# Varying a minibinder against methionyl-tRNA formyltransferase

The binder covered a surface of methionyl-tRNA formyltransferase from Pseudomonadota made mostly of loops, along with part of a helix and a few strand residues. Arginine and lysine side chains lay there among leucines, an isoleucine and a tryptophan. The enzyme formylates the methionine on bacterial initiator tRNA.

Target sequence: MTAPLRIIFAGTPEFAATSLASLLKTSHDIVAVYTQPDRPAGRGRKLTASPVKQLALEHNLPVIQPLSLKTESAQAELADFNADLMIVVAYGLILPKIVLDTPRFGCINVHASLLPRWRGAAPIHRALLAGDQETGITIMQMDVGLDTGNMLCKSTTPIYDTDTSQSLHDRLAALGAETLLQSLDQLAEALG

The binder was a 64-residue miniprotein that met this surface with two helices.

Starting sequence: SLPELDDRNDAEEKRRMDETAEQAKRLAAQGKSKEEVLRYIEASFAEIDKLVLAHMRAVDAMGQ

Structure prediction before any mutation:
């Protein structure tokens, strides 16, 4: 059993919330949850908490919702959590180099494609539109480029003819959470 | 405002994704190879990535 990590989790949509839910079942300490500001959604256009925010609030986790991570105050607040690792899943903000370097072991990203294929936005939809026969999850160490860091771990899944956008999304969300936990075990062992 | 900027980006991204799908159908109907159609799709997605990055930078500037 490896020592618990102090983790900042950053993410916004349902895809990200699945990974947060899995992390909450581990011995790791989620010290802060970063998510985008509440956004008007649904009928009536009410300000709506992100799926990640809703889950974080259910577990009494600190929720931080900056417009930008480039300000000194946002960077100081993030540094004050003294995180070992920041995990980023579909967060949507630019992480400047100072932020990427602030957690003791840096930042890792969960990306819903088999990188380098479908680097960038909307990888699930792009794989479906292109007619790909397979896709997957890539865990990578982040750098300042768009999905250009070192690849740590991959997991694959076929795309079945019966898949819809929703079924593939849900399968990749679960696979992403599993792959993330495997990469954390590998990371903790290497550091140990 | 941030909601308006997010809405504009979402709409433009959707429009470009829809156009990509429509143009891919036209290329296939014109007898273009599967490989040629895929190259078009990938080039279009690269342009959409530029849009998304520009949006992220605009949001970032609002927060500074």
């Amino acid at each position: 059993m490896t020592a618990p990590l102090r983790i900042i989790f950053a993410g916004t949509p349902e895809f990200a919330a699945t990974s947060l839910a899995s992390l909450l079942k581990t011995s790791h300490d989620i010290v802060a949850v970063y998510t985008q500001p509440d956004r008007p959604a649904g009928r009536g256009r009410k300000l709506t908490a992100s799926p990640v925010k809703q889950l974080a609030l259910e577990h009494n986790l600190p929720v931080i919702q900056p417009l930008s991570l480039k300000t000194e105050s946002a960077q100081a607040e993030l540094a004050d959590f003294n995180a070992d690792l920041m995990i980023v899943v579909a967060y949507g903000l630019i992480l400047p180099k100072i932020v990427l370097d602030t957690p003791r072991f840096g930042c890792i990203n969960v990306h819903a494609s088999l990188l380098p294929r479908w680097r960038g936005a909307a990888p699930i939809h792009r794989a479906l539109l292109a007619g790909d026969q397979e896709t997957g999850i890539t865990i990578m160490q982040m750098d300042v480029g768009l999905d250009t860091g070192n690849m740590l771990c991959k997991s694959t899944t076929p795309i079945y003819d019966t898949d819809t956008s929703q079924s593939l999304h849900d399968r990749l969300a679960a696979l992403g959470a599993e792959t993330l936990l495997q990469s954390l075990d590998q990371l903790a062992e290497a550091l140990g | 405002s941030l909601p308006e900027l997010d809405d504009r980006n979402d709409a433009e991204e959707k429009r470009r994704m829809d156009e990509t799908a429509e143009q891919a159908k036209r290329l296939a109907a014109q007898g273009k190879s599967k490989e040629e159609v895929l190259r078009y799709i990938e080039a279009s997605f690269a342009e959409i990535d530029k849009l998304v990055l520009a949006h992220m930078r605009a949001v970032d500037a609002m927060g500074q």

All structures and binding effects described here came from model predictions, so experiments might tell a different story. Each trial was made from, and compared with, the parent sequence, meaning the best design up to that point. Every change refers to the binder.

Trial 1. With D49I+M56S, predicted affinity fell sharply, and the binder could not be placed reliably on the target. In the parent's second helix, Asp49 had formed a salt bridge with target Arg126 and a hydrogen bond to the backbone of target Ala121, while Met56 lay against target Leu93 and Ile94. Isoleucine cannot make those polar bonds and serine offers little nonpolar surface, so either change or both could have been responsible.

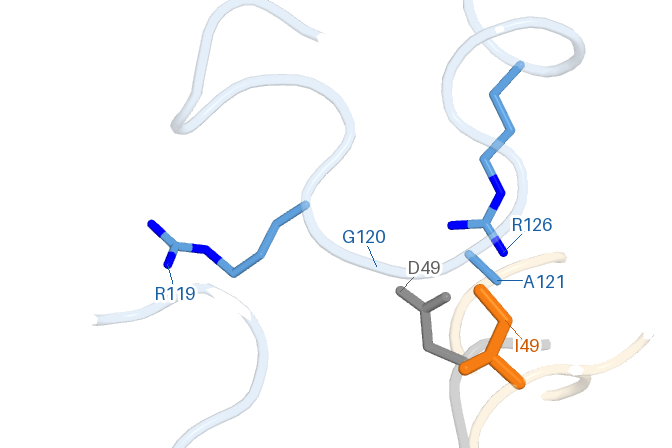
D49I laid onto the parent's pose, with the old side chain in gray, the new one in orange, and target Arg119, Gly120, Ala121 and Arg126 in blue. Dashes in these pictures mark polar contacts in a single prediction; only those that persist from model to model count as bonds in the text.

Trial 2. D6R, in the first helix, gave much higher predicted affinity and entered the parent sequence. Asp6 had touched target Arg39 and made a backbone hydrogen bond with it. Arg6 rested against target Gln36 and Arg39 and hydrogen-bonded to the backbone of Pro37. Its longer reach and new bond may have outweighed the cost of bringing positive charges together.

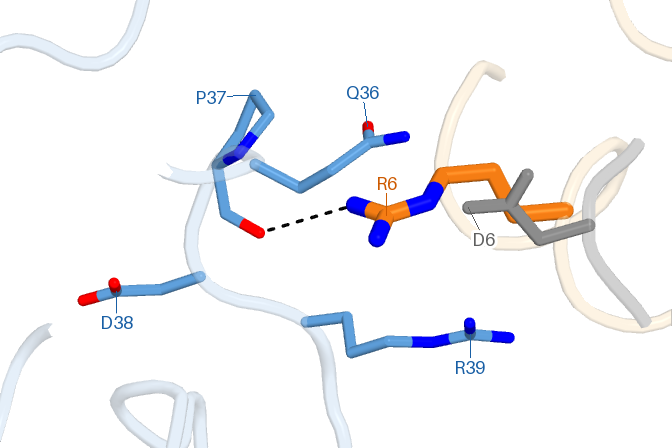
D6R beside target Gln36, Pro37, Asp38 and Arg39.

Trial 3. F45Q+D60M scored far below the parent sequence and left no dependable model of the complex. Binder Phe45 had nestled among target Trp118, Arg126 and Leu129, while binder Asp60 had hydrogen-bonded to target Ser68 and paired with Lys70. Aromatic packing and a salt bridge were removed together, so their costs could not be separated.

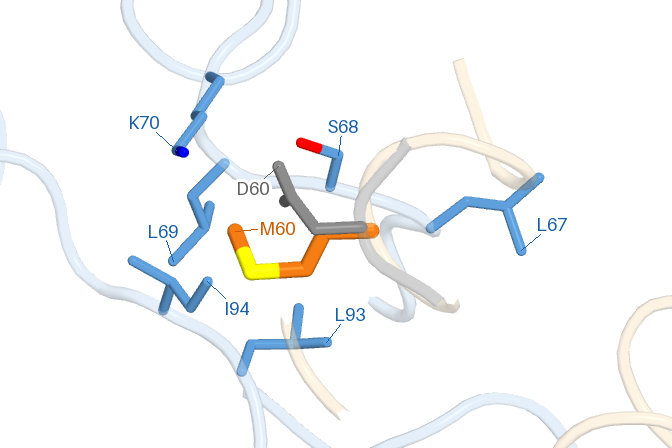
D60M laid onto the parent's pose, near target Ser68, Lys70 and Ile94.

Trial 4. Predicted affinity rose with I41L, and the change was kept. Ile41, in the second helix, had only grazed target Leu129 and Ala130, whereas Leu41 settled against Ala130. Leucine branches farther from the backbone, which probably helped it reach the target helix. The gain came despite binder Val52 losing contact with target Ala121.

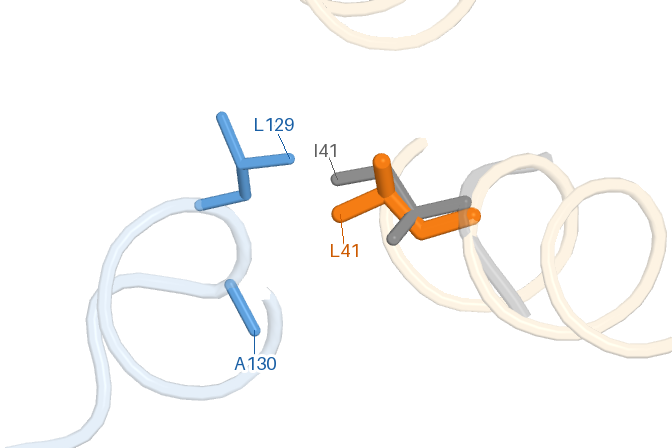
I41L next to target Leu129 and Ala130.

Trial 5. M56F was predicted to be very harmful. Met56 had covered target Leu93 and Ile94; the phenylalanine kept Ile94 but met Gly92 in place of Leu93. Farther away, binder Leu38 lost contact with target Trp118. A rigid ring may have fitted this loop less easily than a flexible chain, even though both were hydrophobic.

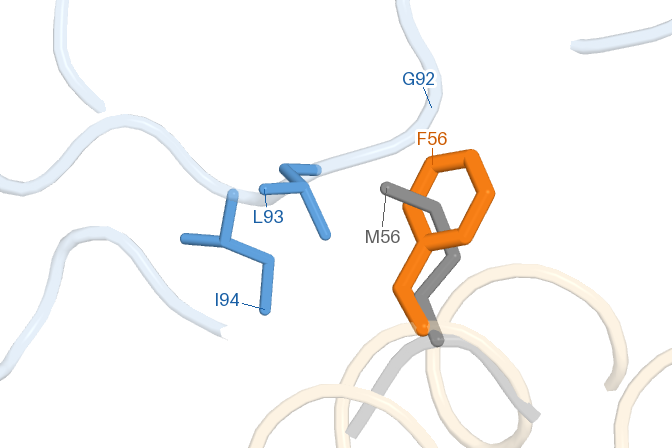
M56F beside target Gly92, Leu93 and Ile94.

Trial 6. For L38K, predicted affinity was lower. Leu38, in the second helix, had leaned on target Trp118. The lysine gave up that contact and brought a positive charge close to target Arg117, so lost packing and repulsion were both plausible causes.

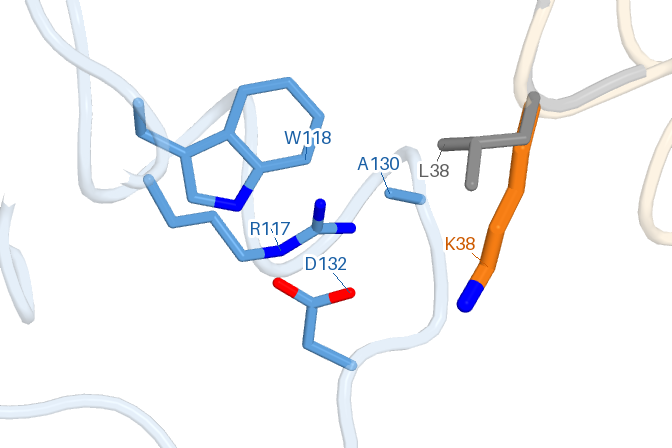
L38K with target Arg117, Trp118, Ala130 and Asp132.

Trial 7. D60N scored far below the parent sequence. Asn60 still touched target Lys70 and Ile94, but Asp60's salt bridge to Lys70 and hydrogen bond to target Ser68 were gone. Since the two side chains are nearly the same size, the result pointed to a need for the charged carboxylate.

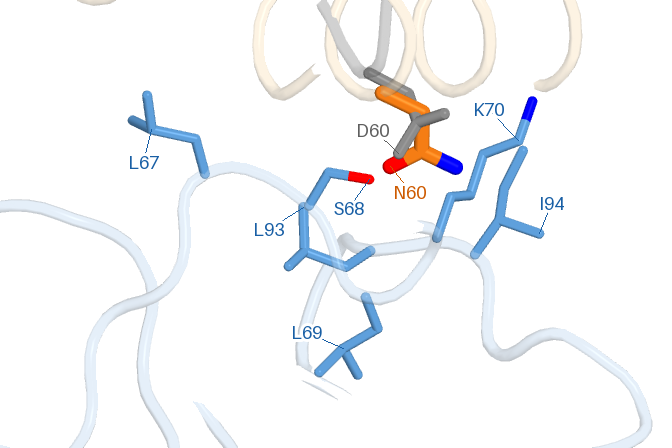
D60N near target Ser68, Lys70 and Ile94.

Trial 8. With D60A, predicted affinity fell steeply. Alanine merely brushed target Leu67 and Ser68, making none of the aspartate's polar bonds, and binder Gln64 also came away from target Lys70. This suggested that Asp60 helped hold the binder's C-terminal end against the loop.

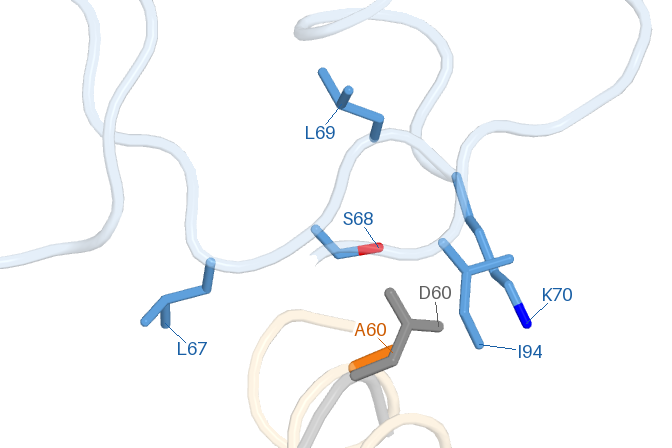
D60A near target Leu67, Ser68 and Lys70.

Trial 9. F45Y gave much lower predicted affinity. Phe45 had contacted target Trp118, Arg126 and Leu129, but tyrosine retained only the packing against Arg126. Binder Met17 also lost target His125, and binder Asp60 lost target Ile94. The site apparently could not accommodate an added hydroxyl without disturbing the wider interface.

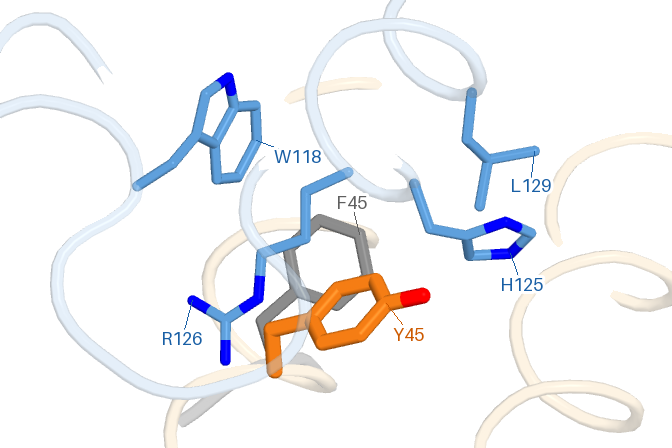
F45Y among target Trp118, His125, Arg126 and Leu129.

Trial 10. L2M left predicted affinity essentially unchanged and was not kept. Both leucine and methionine only skimmed target Leu67, so there was probably little to gain or lose from this swap near the binder's N-terminus.

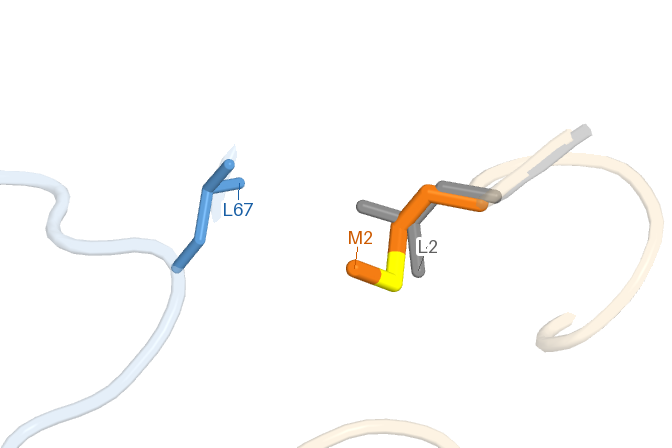
L2M beside target Leu67.

Trial 11. R6W+A28R was predicted to be helpful, and both changes joined the parent sequence. Trp6 lay against target Arg39 and Pro40, giving up the hydrogen bond to Pro37 but removing a positive charge next to Arg39. Arg28 hydrogen-bonded to the backbone of target Leu129, where Ala28 had made no lasting contact. Meanwhile, binder Asp7 lost its salt bridge to target Arg39. Either change could have supplied the gain, as neither was tested alone.

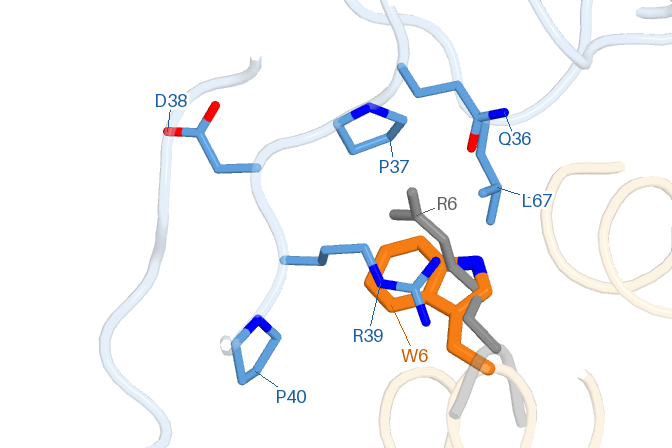
R6W with target Pro37, Arg39 and Pro40.

Trial 12. P3F scored about level with the parent sequence, which stayed in place. Like the proline, Phe3 touched target Pro40, and it also reached Leu47. Binder Trp6 lost its own contact with Pro40, however, so the added packing may simply have been offset.

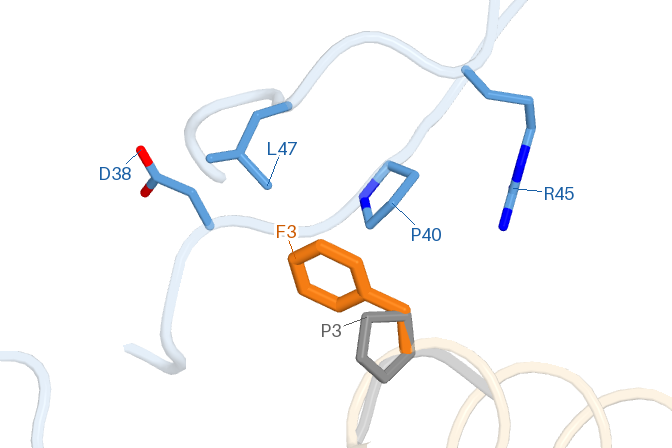
P3F near target Asp38, Pro40, Arg45 and Leu47.

Trial 13. R57E was predicted to be harmless, but brought no gain and was left out. Arg57 had made only glancing contact with target Ile94, while Glu57 rested against it. Tolerance of a full charge reversal suggested that charge mattered little at this spot on the second helix.

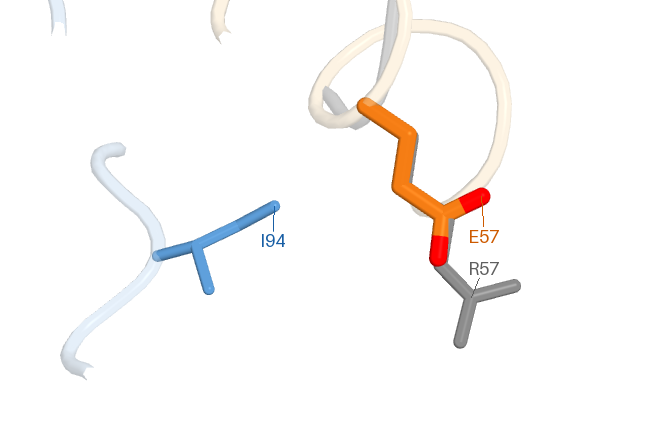
R57E next to target Ile94.

Trial 14. Predicted affinity held steady with L41M, so leucine remained. Methionine preserved the contact with target Ala130 and added Leu129, while binder Trp6 lost target Pro40. Neither leucine nor methionine branches next to the backbone as isoleucine does, which may be why both suited the position.

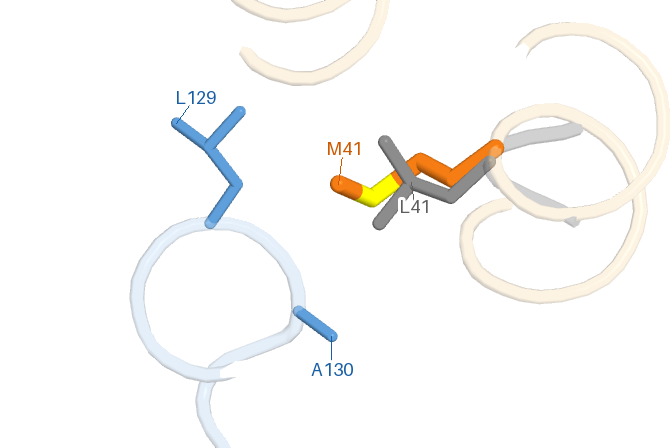
L41M beside target Leu129 and Ala130.

Trial 15. M56R made little difference to predicted affinity and was not carried forward. Arginine kept target Ile94 and exchanged Leu93 for Gly92, just as phenylalanine had, so these contacts did not explain the different outcomes. Perhaps its long, flexible chain could stand in for methionine where a ring could not.

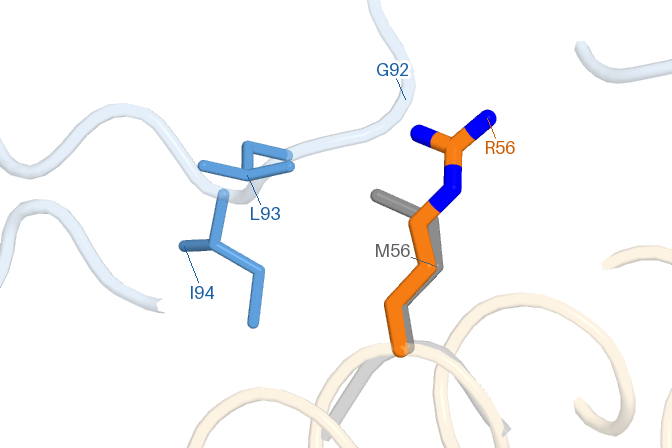
M56R with target Gly92, Leu93 and Ile94.

Trial 16. D7E scored about the same as the parent sequence, and aspartate stayed. Asp7 had formed a salt bridge with target Arg45, which the longer glutamate scarcely touched. That bridge seemed to contribute little, a reminder that charge pairs vary widely in value.

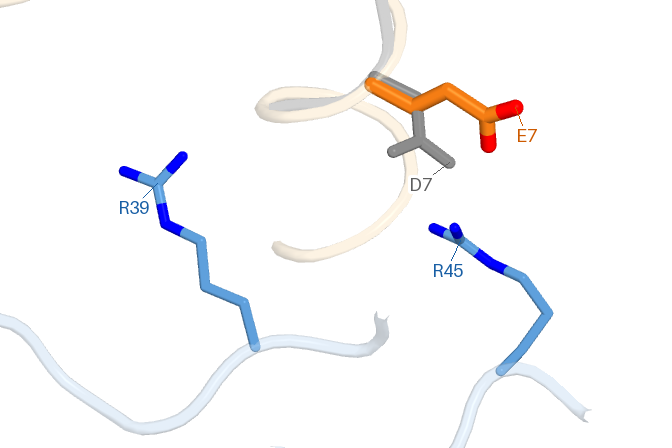
D7E near target Arg39 and Arg45.

The best design overall came from trial 11. It differed from the start by D6W+A28R+I41L, had much higher predicted affinity, and formed a confidently modelled interface.

Final sequence: SLPELWDRNDAEEKRRMDETAEQAKRLRAQGKSKEEVLRYLEASFAEIDKLVLAHMRAVDAMGQ

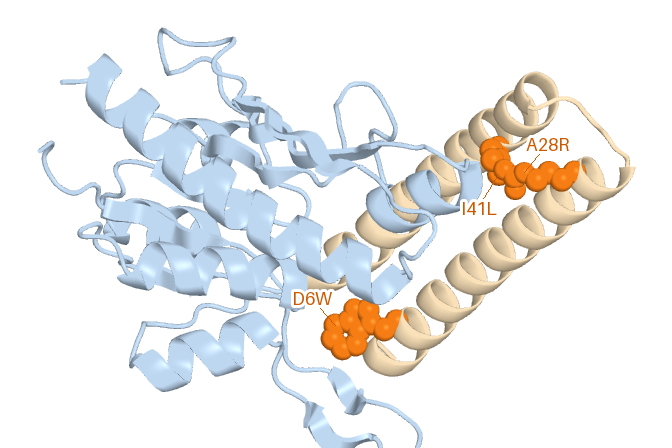
The whole final complex, with the target in pale blue, the binder in pale orange, and the side chains that differ from the start as orange spheres.

For this target, the predictions favored an interface carried largely by the binder's second helix. They preferred phenylalanine at position 45 against target Trp118, Arg126 and Leu129, and aspartate at 60 facing target Ser68 and Lys70. Position 56 suited a long, flexible methionine or arginine beside target Ile94. Leucine or methionine served at 41, against target Ala130, and leucine at 38, against target Trp118. Binder Asp49, paired with target Arg126, also looked worth keeping, although it was never changed alone.

On the first helix, the predictions favored a large side chain at position 6 near target Arg39: arginine over aspartate, and best of all tryptophan combined with an Arg28 that reached the backbone of target Leu129. Binder positions 2, 3, 7 and 57 tolerated the replacements tried. The choices to avoid, by these predictions, were tyrosine at 45, phenylalanine at 56, an uncharged residue at 60, and lysine at 38 beside target Arg117.